Substitutions in a nanobody against a Chryseobacterium immunity protein

The target is immunity protein 51 of a polymorphic toxin system from Chryseobacterium.

Target sequence, possibly one domain of the protein: MGIILNNNVVWGPKKAISEAFFEDISYIIKDKKDYDILQLEIDKSIFYYTWTLDYRNKSLSDLLLFSSLVDMLIEKFDEIYEDRLNENIIQVYKSSISDLRNILIKSIENY

Starting nanobody, numbered sequentially and not by an antibody scheme: DVQLQASGGGSVQAGGSLRLSCVASQNVSSFKFMGWYRQVPGSQRERVALILNNSPDYAGSVEGRFTISRDNAKNSIYLQMNNLKPEDSAVYYCRALRGQFYWGQGTQVTVSS

This is the structural model for those sequences.
């Protein structure tokens, strides 16, 4: 599914990429106290198979917190996928996260 | 409350360089979103370069030619503009987010061919 932002802008990659993304962001923020509420939201989405975060009614600070998580994944991406970086699906996933970052920048700008 | 002061604009021939500076009244390390926008008369302000969560983002038209940087000691962000083109001519504004967005005063950049 993906990420829903203001004006119904949607980041919705292929199912496999959405699943990997939610599992990766859940792992990255594990035991990070500032992310406790977001952690619950991500883990509920995984548990109920919705694979979706909806930011249409969330605050600018919530959006900024999510943006910091996305940037942490970008920073750690090559480490996480070291053995698989030359696979086409991993390069598509990496490009999809870059697209998400661009969409988030626009949402923050226009908040 | 944040005050931003942009400077460093001027006139330059195509292919030349300029460096813009933006000094903030608050520590620039505390801004998760800060950067540069530009505007030509009759158009809306457009994003040029920014830093979000310590990582840069560039408009496609300036990537590889412009570099955004932060200097915490001088409480400033900079825009190094190389290989300038006439289409880079605009008023440049710095912008920062702390609770809400703030704009600096514009600084004019004019690139002649």
């Amino acid at each position: 599914m993906g990420i829903i932002l203001n004006n119904n802008v949607v980041w919705g990659p292929k199912k496999a990429i959405s699943e990997a993304f939610f599992e990766d962001i859940s792992y990255i923020i594990k035991d990070k106290k500032d992310y406790d509420i977001l952690q619950l939201e991500i883990d509920k989405s995984i548990f109920y198979y919705t694979w979706t975060l909806d930011y249409r009614n969330k605050s600018l600070s919530d959006l900024l917190l999510f943006s910091s998580l996305v940037d942490m994944l970008i920073e750690k991406f090559d480490e996480i996928y070291e053995d698989r970086l030359n696979e086409n699906i991993i390069q598509v996933y990496k490009s999809s996260i870059s697209d998400l970052r661009n969409i988030l920048i626009k949402s923050i700008e226009n908040y | 409350d944040v005050q931003l002061q942009a400077s460093g604009g001027g006139s330059v021939q195509a292919g030349g360089s300029l460096r813009l500076s933006c000094v903030a009244s608050q520590n620039v390390s505390s801004f998760k979103f800060m950067g540069w926008y530009r505007q030509v008369p009759g158009s809306q302000r457009e994003r040029v370069a920014l830093i979000l969560n310590n990582s840069p983002d560039y408009a496609g038209s300036v990537e590889g030619r412009f570099t955004i940087s932060r200097d915490n000691a001088k409480n400033s962000i900079y825009l190094q503009m190389n290989n300038l083109k006439p289409e880079d001519s605009a008023v440049y504004y710095c912008r920062a987010l702390r609770g809400q967005f703030y704009w600096g005063q514009g600084t004019q950049v004019t690139v002649s061919s």

All structures and binding outcomes here are computed, not measured.

Design 1. Is predicted binding better after changing the binder's serine 55 to threonine and proline 56 to alanine, or not?

Prediction: It is not; it is far worse. In the starting nanobody, which serves as the parent sequence, both CDR2 residues hydrogen bond through their backbone to target Arg101. The variant cannot be placed reliably on the target. A branched threonine or the loss of the rigid proline might reshape that backbone, but the two effects cannot be separated.

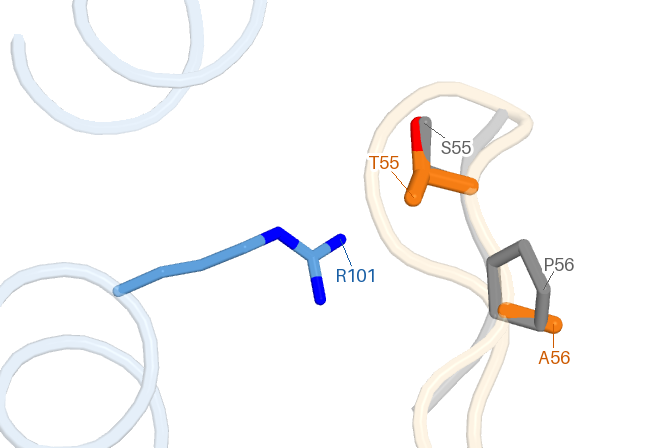
Serine 55 to threonine and proline 56 to alanine, overlaid on the parent pose near target Arg101, with old side chains gray, new ones orange and target residues blue. Here and below, any dashes link polar atoms that lie close in one sampled model; the text counts only contacts that most of the models share.

Design 2. Is serine 55 to arginine expected to increase the affinity of the binder for the target?

Prediction: No; a large decrease is expected. Ser55 offers a backbone hydrogen bond to target Arg101, and with the long, positively charged arginine in its place, no dependable complex emerges. There are no new contacts to explain why arginine fares badly in this particular sequence.

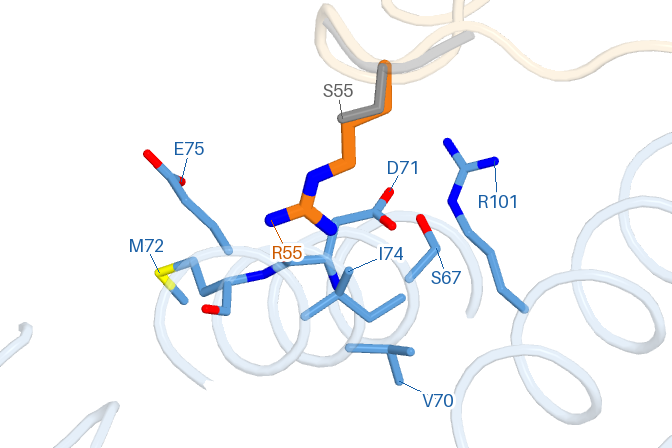
Serine 55 to arginine, overlaid on the parent pose near target Asp71, Ile74, Glu75 and Arg101.

Design 3. Claim: with binder phenylalanine 101 changed to isoleucine, the variant and the parent sequence are predicted to bind about equally. True or false?

Prediction: False; the variant binds far worse. Phe101, in CDR3, rests against target Ile108 and Glu109, whereas the variant's position is uncertain. Isoleucine is also hydrophobic, so the site probably depends on the reach or flat shape of the ring as well.

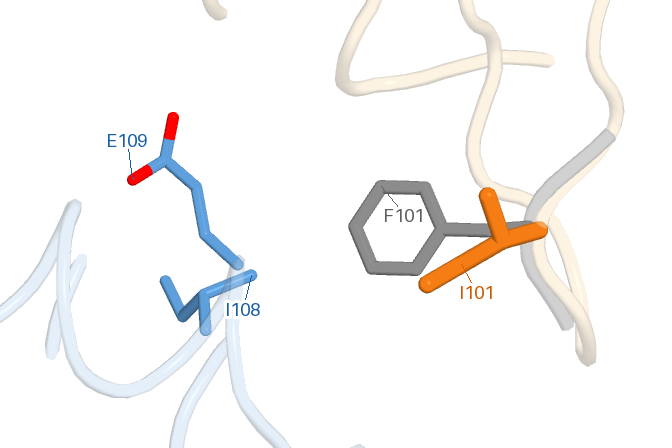
Phenylalanine 101 to isoleucine, superimposed on the parent pose beside target Ile108 and Glu109.

Design 4. Would the binder be expected to bind better or worse after changing phenylalanine 33 to leucine and arginine 98 to lysine?

Prediction: Much worse, apparently. Phe33, in CDR1, lies against target Ile108 and Glu109, while Arg98, in CDR3, has no lasting contact with the target. The variant finds no convincing way to dock. Losing the aromatic ring is the more obvious suspect, but neither substitution is tested alone.

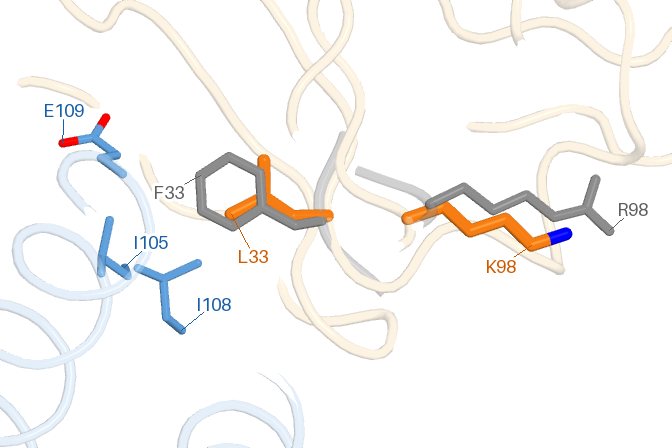
Phenylalanine 33 to leucine and arginine 98 to lysine, overlaid on the parent pose with target Ile105, Ile108 and Glu109.

Design 5. Is the modelled interaction with the target likely to be reinforced by changing binder methionine 34 to isoleucine?

Prediction: Yes, likely reinforced. Neither residue at this CDR1 position touches the target consistently, so contacts do not explain the gain. This side chain usually points into a nanobody's core, where a stiffer, branched isoleucine may steady the neighbouring loops. Ile34 becomes part of the parent sequence.

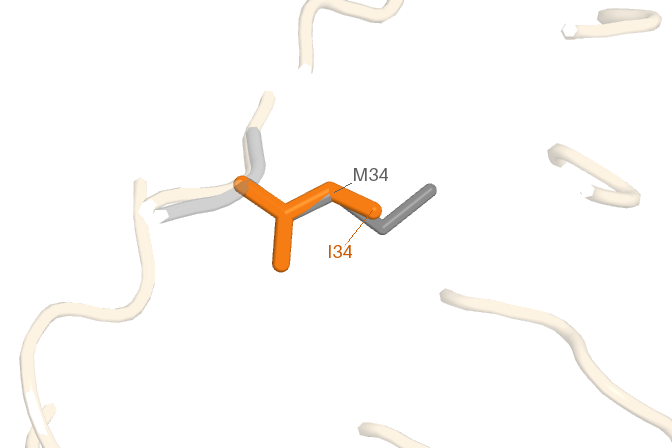
Methionine 34 to isoleucine, with no target residue near enough to be drawn.

Design 6. Is predicted binding better after changing binder asparagine 53 to alanine, or not?

Prediction: No, it is far worse. Asn53, in CDR2, hydrogen bonds to the backbone of target Ser67 and the side chains of Ser67 and Asp71, and it fits against Ser68 and Asp71. The alanine variant has no well-defined placement. A methyl group cannot form hydrogen bonds, so the substitution probably removes a polar anchor.

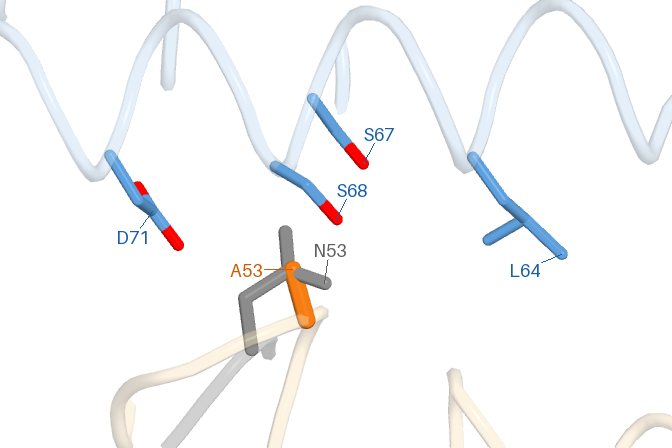
Asparagine 53 to alanine, with target Leu64, Ser67, Ser68 and Asp71.

Design 7. Is asparagine 53 to serine expected to increase the binder's affinity for the target?

Prediction: No; a large decrease is expected. Ser53 hydrogen bonds to target Ser68 but gives up asparagine's bonds to Ser67 and Asp71. Elsewhere, binder Tyr37 gains packing against target Glu109, and target Arg101 gains a salt bridge with binder Asp57 while losing its bond to the Pro56 backbone. Serine is polar, but it seems too short to span the partners that the amide reaches.

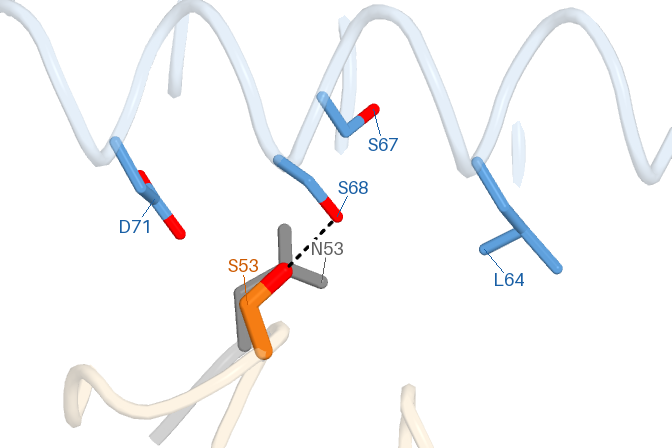
Asparagine 53 to serine, with target Leu64, Ser67, Ser68 and Asp71.

Design 8. Claim: changing binder phenylalanine 101 to alanine leaves predicted binding about equal to that of the parent sequence. True or false?

Prediction: False; the variant binds worse. Where the ring covers target Ile108 and Glu109, alanine only grazes target Leu60. Binder Arg47 and Leu52 also lose their packing on target Ile105, and binder Pro56 loses its bond to target Arg101. New contacts from binder Lys32 to target Leu64 and from binder Tyr37 to target Glu109 apparently cannot make up for the missing ring.

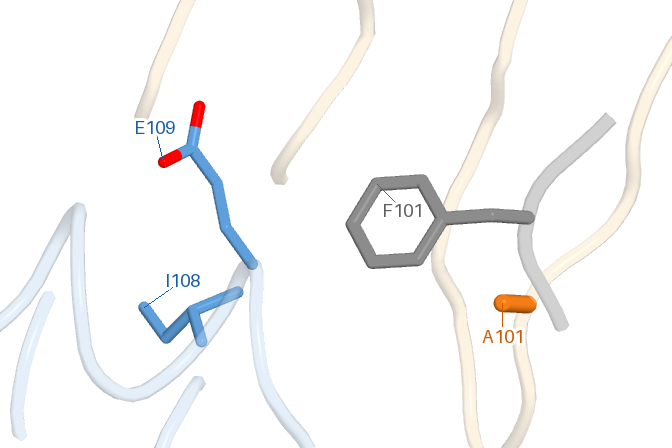
Phenylalanine 101 to alanine, beside target Ile108 and Glu109.

Design 9. With Ile34 now in place, would the binder be expected to bind better or worse after changing serine 55 to arginine?

Prediction: Better. Arg55 keeps serine's backbone hydrogen bond to target Arg101, adds salt bridges to target Asp71 and Glu75, and lies along Ile74 and Arg101. Pairing with this acidic patch plausibly outweighs the repulsion from target Arg101 nearby.

The same substitution is strongly unfavourable in design 2, which differs only in having Met34. Its value therefore depends on a residue with no steady target contact, perhaps because Ile34 helps hold the binder in a shape that lets arginine reach the acids. Arg55 joins Ile34 in the parent sequence.

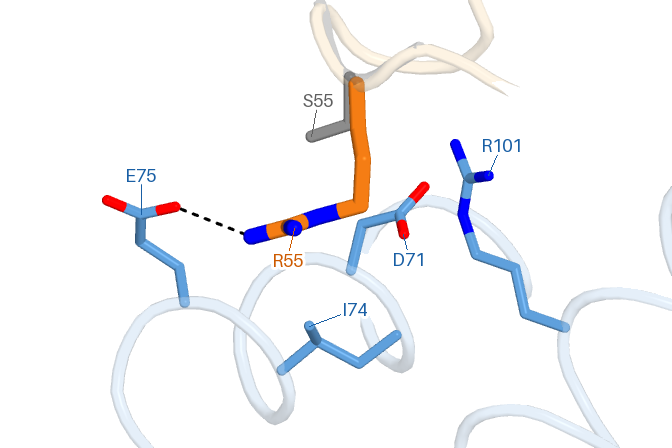
Serine 55 to arginine, with target Asp71, Ile74, Glu75 and Arg101.

Design 10. Is the modelled interaction likely to be reinforced by changing binder phenylalanine 101 to histidine?

Prediction: No, likely undermined. His101 stays against target Glu109 but trades packing on Ile108 for a hydrogen bond to that residue's backbone. Binder Tyr37 also gains packing against Glu109. The smaller, more polar ring appears to suit this spot less well than phenylalanine, despite the added bond.

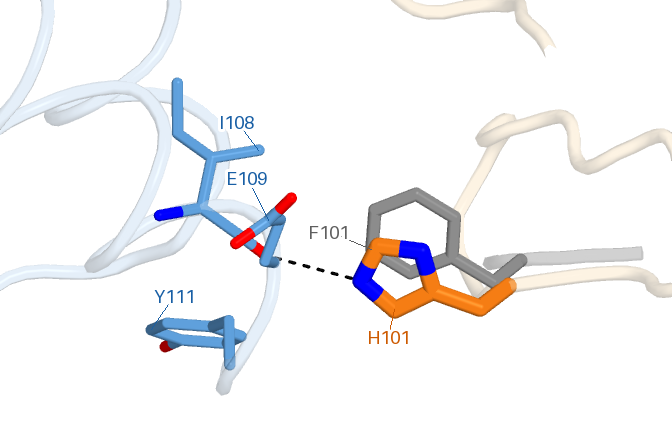
Phenylalanine 101 to histidine, with target Ile108, Glu109 and Tyr111.

Design 11. Is predicted binding better after changing binder arginine 95 to tyrosine, or not?

Prediction: It is not; it is much worse. Arg95, in CDR3, hydrogen bonds to the backbone of target Glu109, and the variant yields no trustworthy bound structure. A rigid, neutral ring probably cannot reproduce that bond, and it also removes positive charge near an acidic residue.

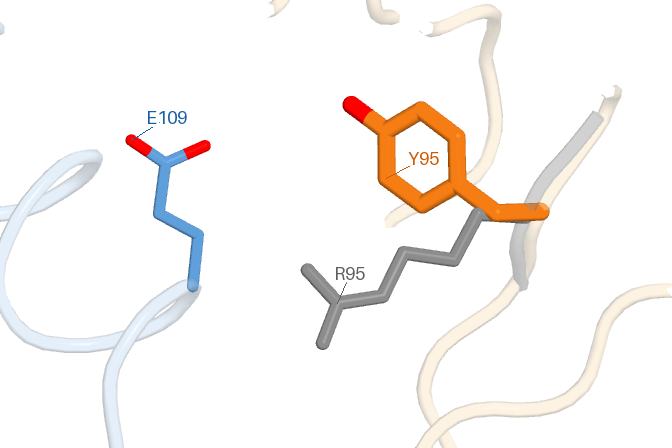
Arginine 95 to tyrosine, superimposed on the parent pose near target Glu109.

Design 12. Are phenylalanine 33 to tyrosine and asparagine 53 to histidine together expected to increase the binder's affinity?

Prediction: No; a large decrease is expected. Tyr33 still touches target Ile108 but no longer Glu109. His53 hydrogen bonds to target Ser67 and the backbones of Leu64 and Ser68, packing against these residues, but it lacks asparagine's hold on Asp71. Binder Arg55 loses its salt bridge to Asp71 too, although binder Asp57 gains one with target Arg101. Letting go of Asp71 may be the main cost, but the tyrosine could also contribute.

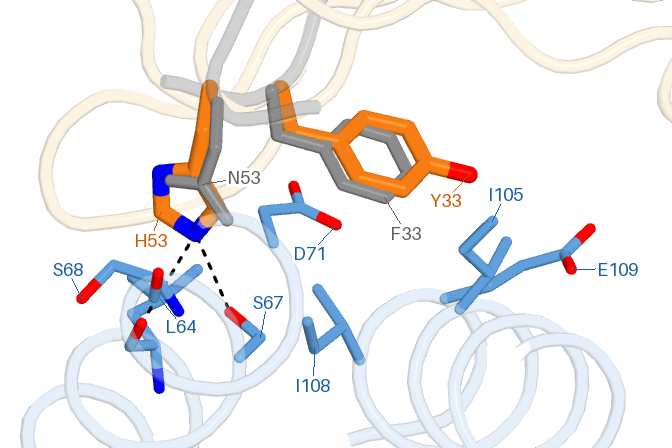
Asparagine 53 to histidine and phenylalanine 33 to tyrosine, with target residues including Ser67, Asp71, Ile108 and Glu109.

Design 13. Claim: with binder leucine 97 changed to phenylalanine, the variant and the parent sequence are predicted to bind about equally. True or false?

Prediction: False; the variant binds far worse. Leu97, in CDR3, nestles against target Leu60 and Leu64. The larger ring may fit this hydrophobic patch awkwardly, though the variant's placement is too uncertain to show how.

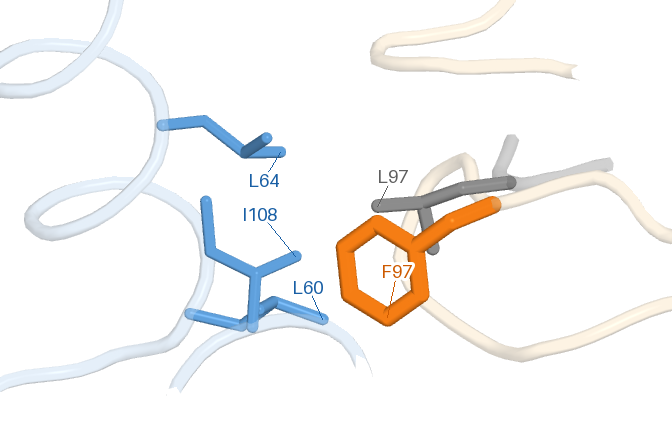
Leucine 97 to phenylalanine, overlaid on the parent pose with target Leu60, Leu64 and Ile108.

Design 14. Would the binder be expected to bind better or worse after changing leucine 97 to proline?

Prediction: Far worse, apparently. Leucine reaches target Leu60 and Leu64, while the proline variant settles into no clear binding arrangement. Proline is shorter, restricts the backbone and lacks an amide hydrogen, so it may both miss the patch and distort CDR3.

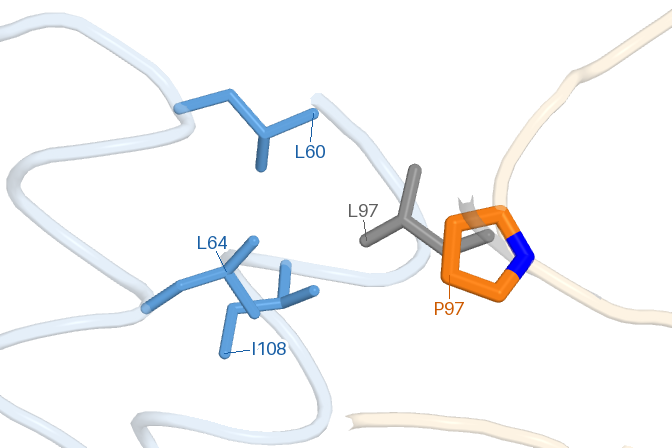
Leucine 97 to proline, overlaid on the parent pose with target Leu60, Leu64 and Ile108.

Design 15. Is the modelled interaction likely to be reinforced by changing the binder's lysine 32 to glutamine and aspartate 57 to threonine?

Prediction: Yes, likely reinforced. In CDR1, Lys32 has no stable partner on the target, whereas Gln32 leans on target Leu64 and hydrogen bonds to its backbone. In CDR2, Thr57 keeps aspartate's contact with target Ile105 and adds a hydrogen bond to target Arg101. Binder Tyr37 gains packing on target Glu109, while binder Arg47 and Leu97 lose touch with target Ile105 and Leu60, respectively.

Neutral polar side chains may sit more comfortably than charged ones beside these hydrophobic residues, but the gain cannot be assigned to either substitution alone. Both enter the parent sequence.

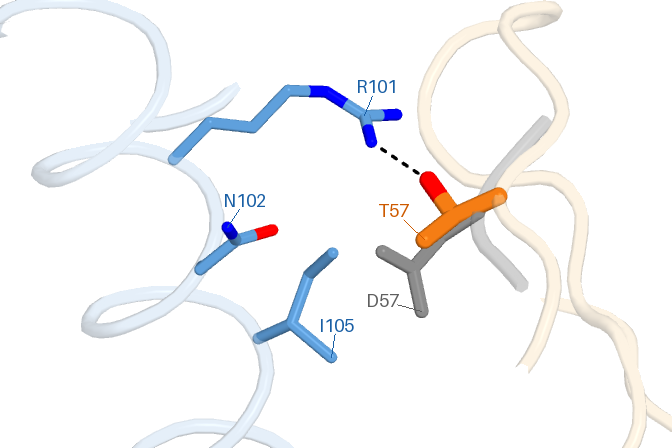
Aspartate 57 to threonine, with target Arg101, Asn102 and Ile105.

Design 16. In this new parent sequence, is predicted binding better after changing leucine 97 to phenylalanine, or not?

Prediction: No, it is worse. Leu97 now touches only target Leu64, while Phe97 reaches both Leu60 and Leu64. Binder Phe101 also meets target Leu60, but binder Tyr37 loses its packing against target Glu109. The added contacts do not explain the decline; the bulkier ring may shift the binder at a cost to its fit elsewhere. Leu97 stays.

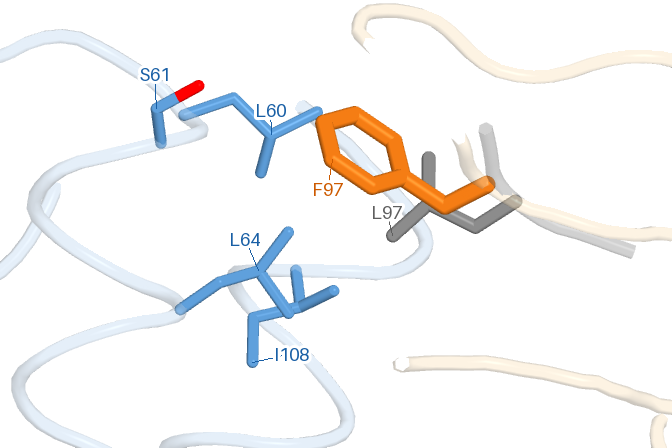
Leucine 97 to phenylalanine, with target Leu60, Ser61, Leu64 and Ile108.

The best overall is design 15, which is predicted to bind far better than the starting nanobody and has a confidently modelled interface. It carries lysine 32 to glutamine, methionine 34 to isoleucine, serine 55 to arginine and aspartate 57 to threonine.

Final sequence: DVQLQASGGGSVQAGGSLRLSCVASQNVSSFQFIGWYRQVPGSQRERVALILNNRPTYAGSVEGRFTISRDNAKNSIYLQMNNLKPEDSAVYYCRALRGQFYWGQGTQVTVSS

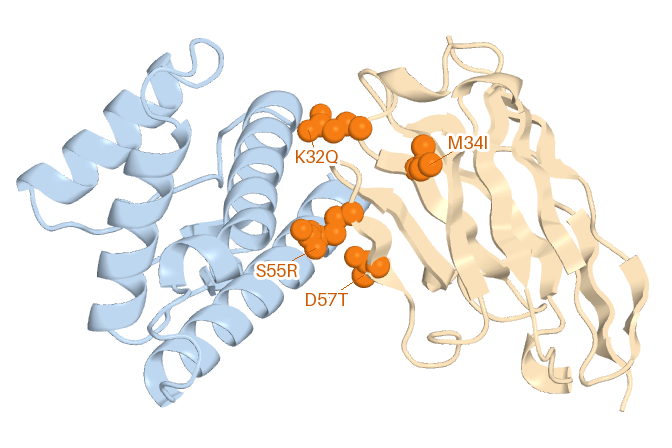
The whole final complex, with the target pale blue, the binder pale orange and the side chains that differ from the start as orange spheres.

On this helical face of the target, the predictions favor a binder that engages target Asp71 with well-placed polar groups. Binder Asn53 links it to target Ser67, and binder Arg55 pairs with both Asp71 and Glu75, although the arginine helps alongside Ile34 and harms alongside Met34. They also favor the neutral polar pair Gln32 and Thr57, which combine hydrogen bonding with packing on target Leu64 and Ile105.

Around target Ile108 and Glu109, the predictions favor phenylalanine at binder position 101 and arginine at 95. Phenylalanine also appears preferable at 33, though it is only ever replaced together with another residue. Leucine at 97 suits target Leu64. Binder Tyr37 and Arg47 hold target Glu109, binder Leu50 covers target Ile105, and the Leu52 backbone bonds to target Arg101, but alternatives at these positions are untested.

The predictions argue against shortening binder Asn53, putting smaller or more polar side chains in place of Phe101, placing tyrosine at 95, placing phenylalanine or proline at 97, and combining Thr55 with Ala56. They also suggest that an added contact is no guarantee of improvement, and that a rejected substitution can deserve another look once the surrounding sequence has changed.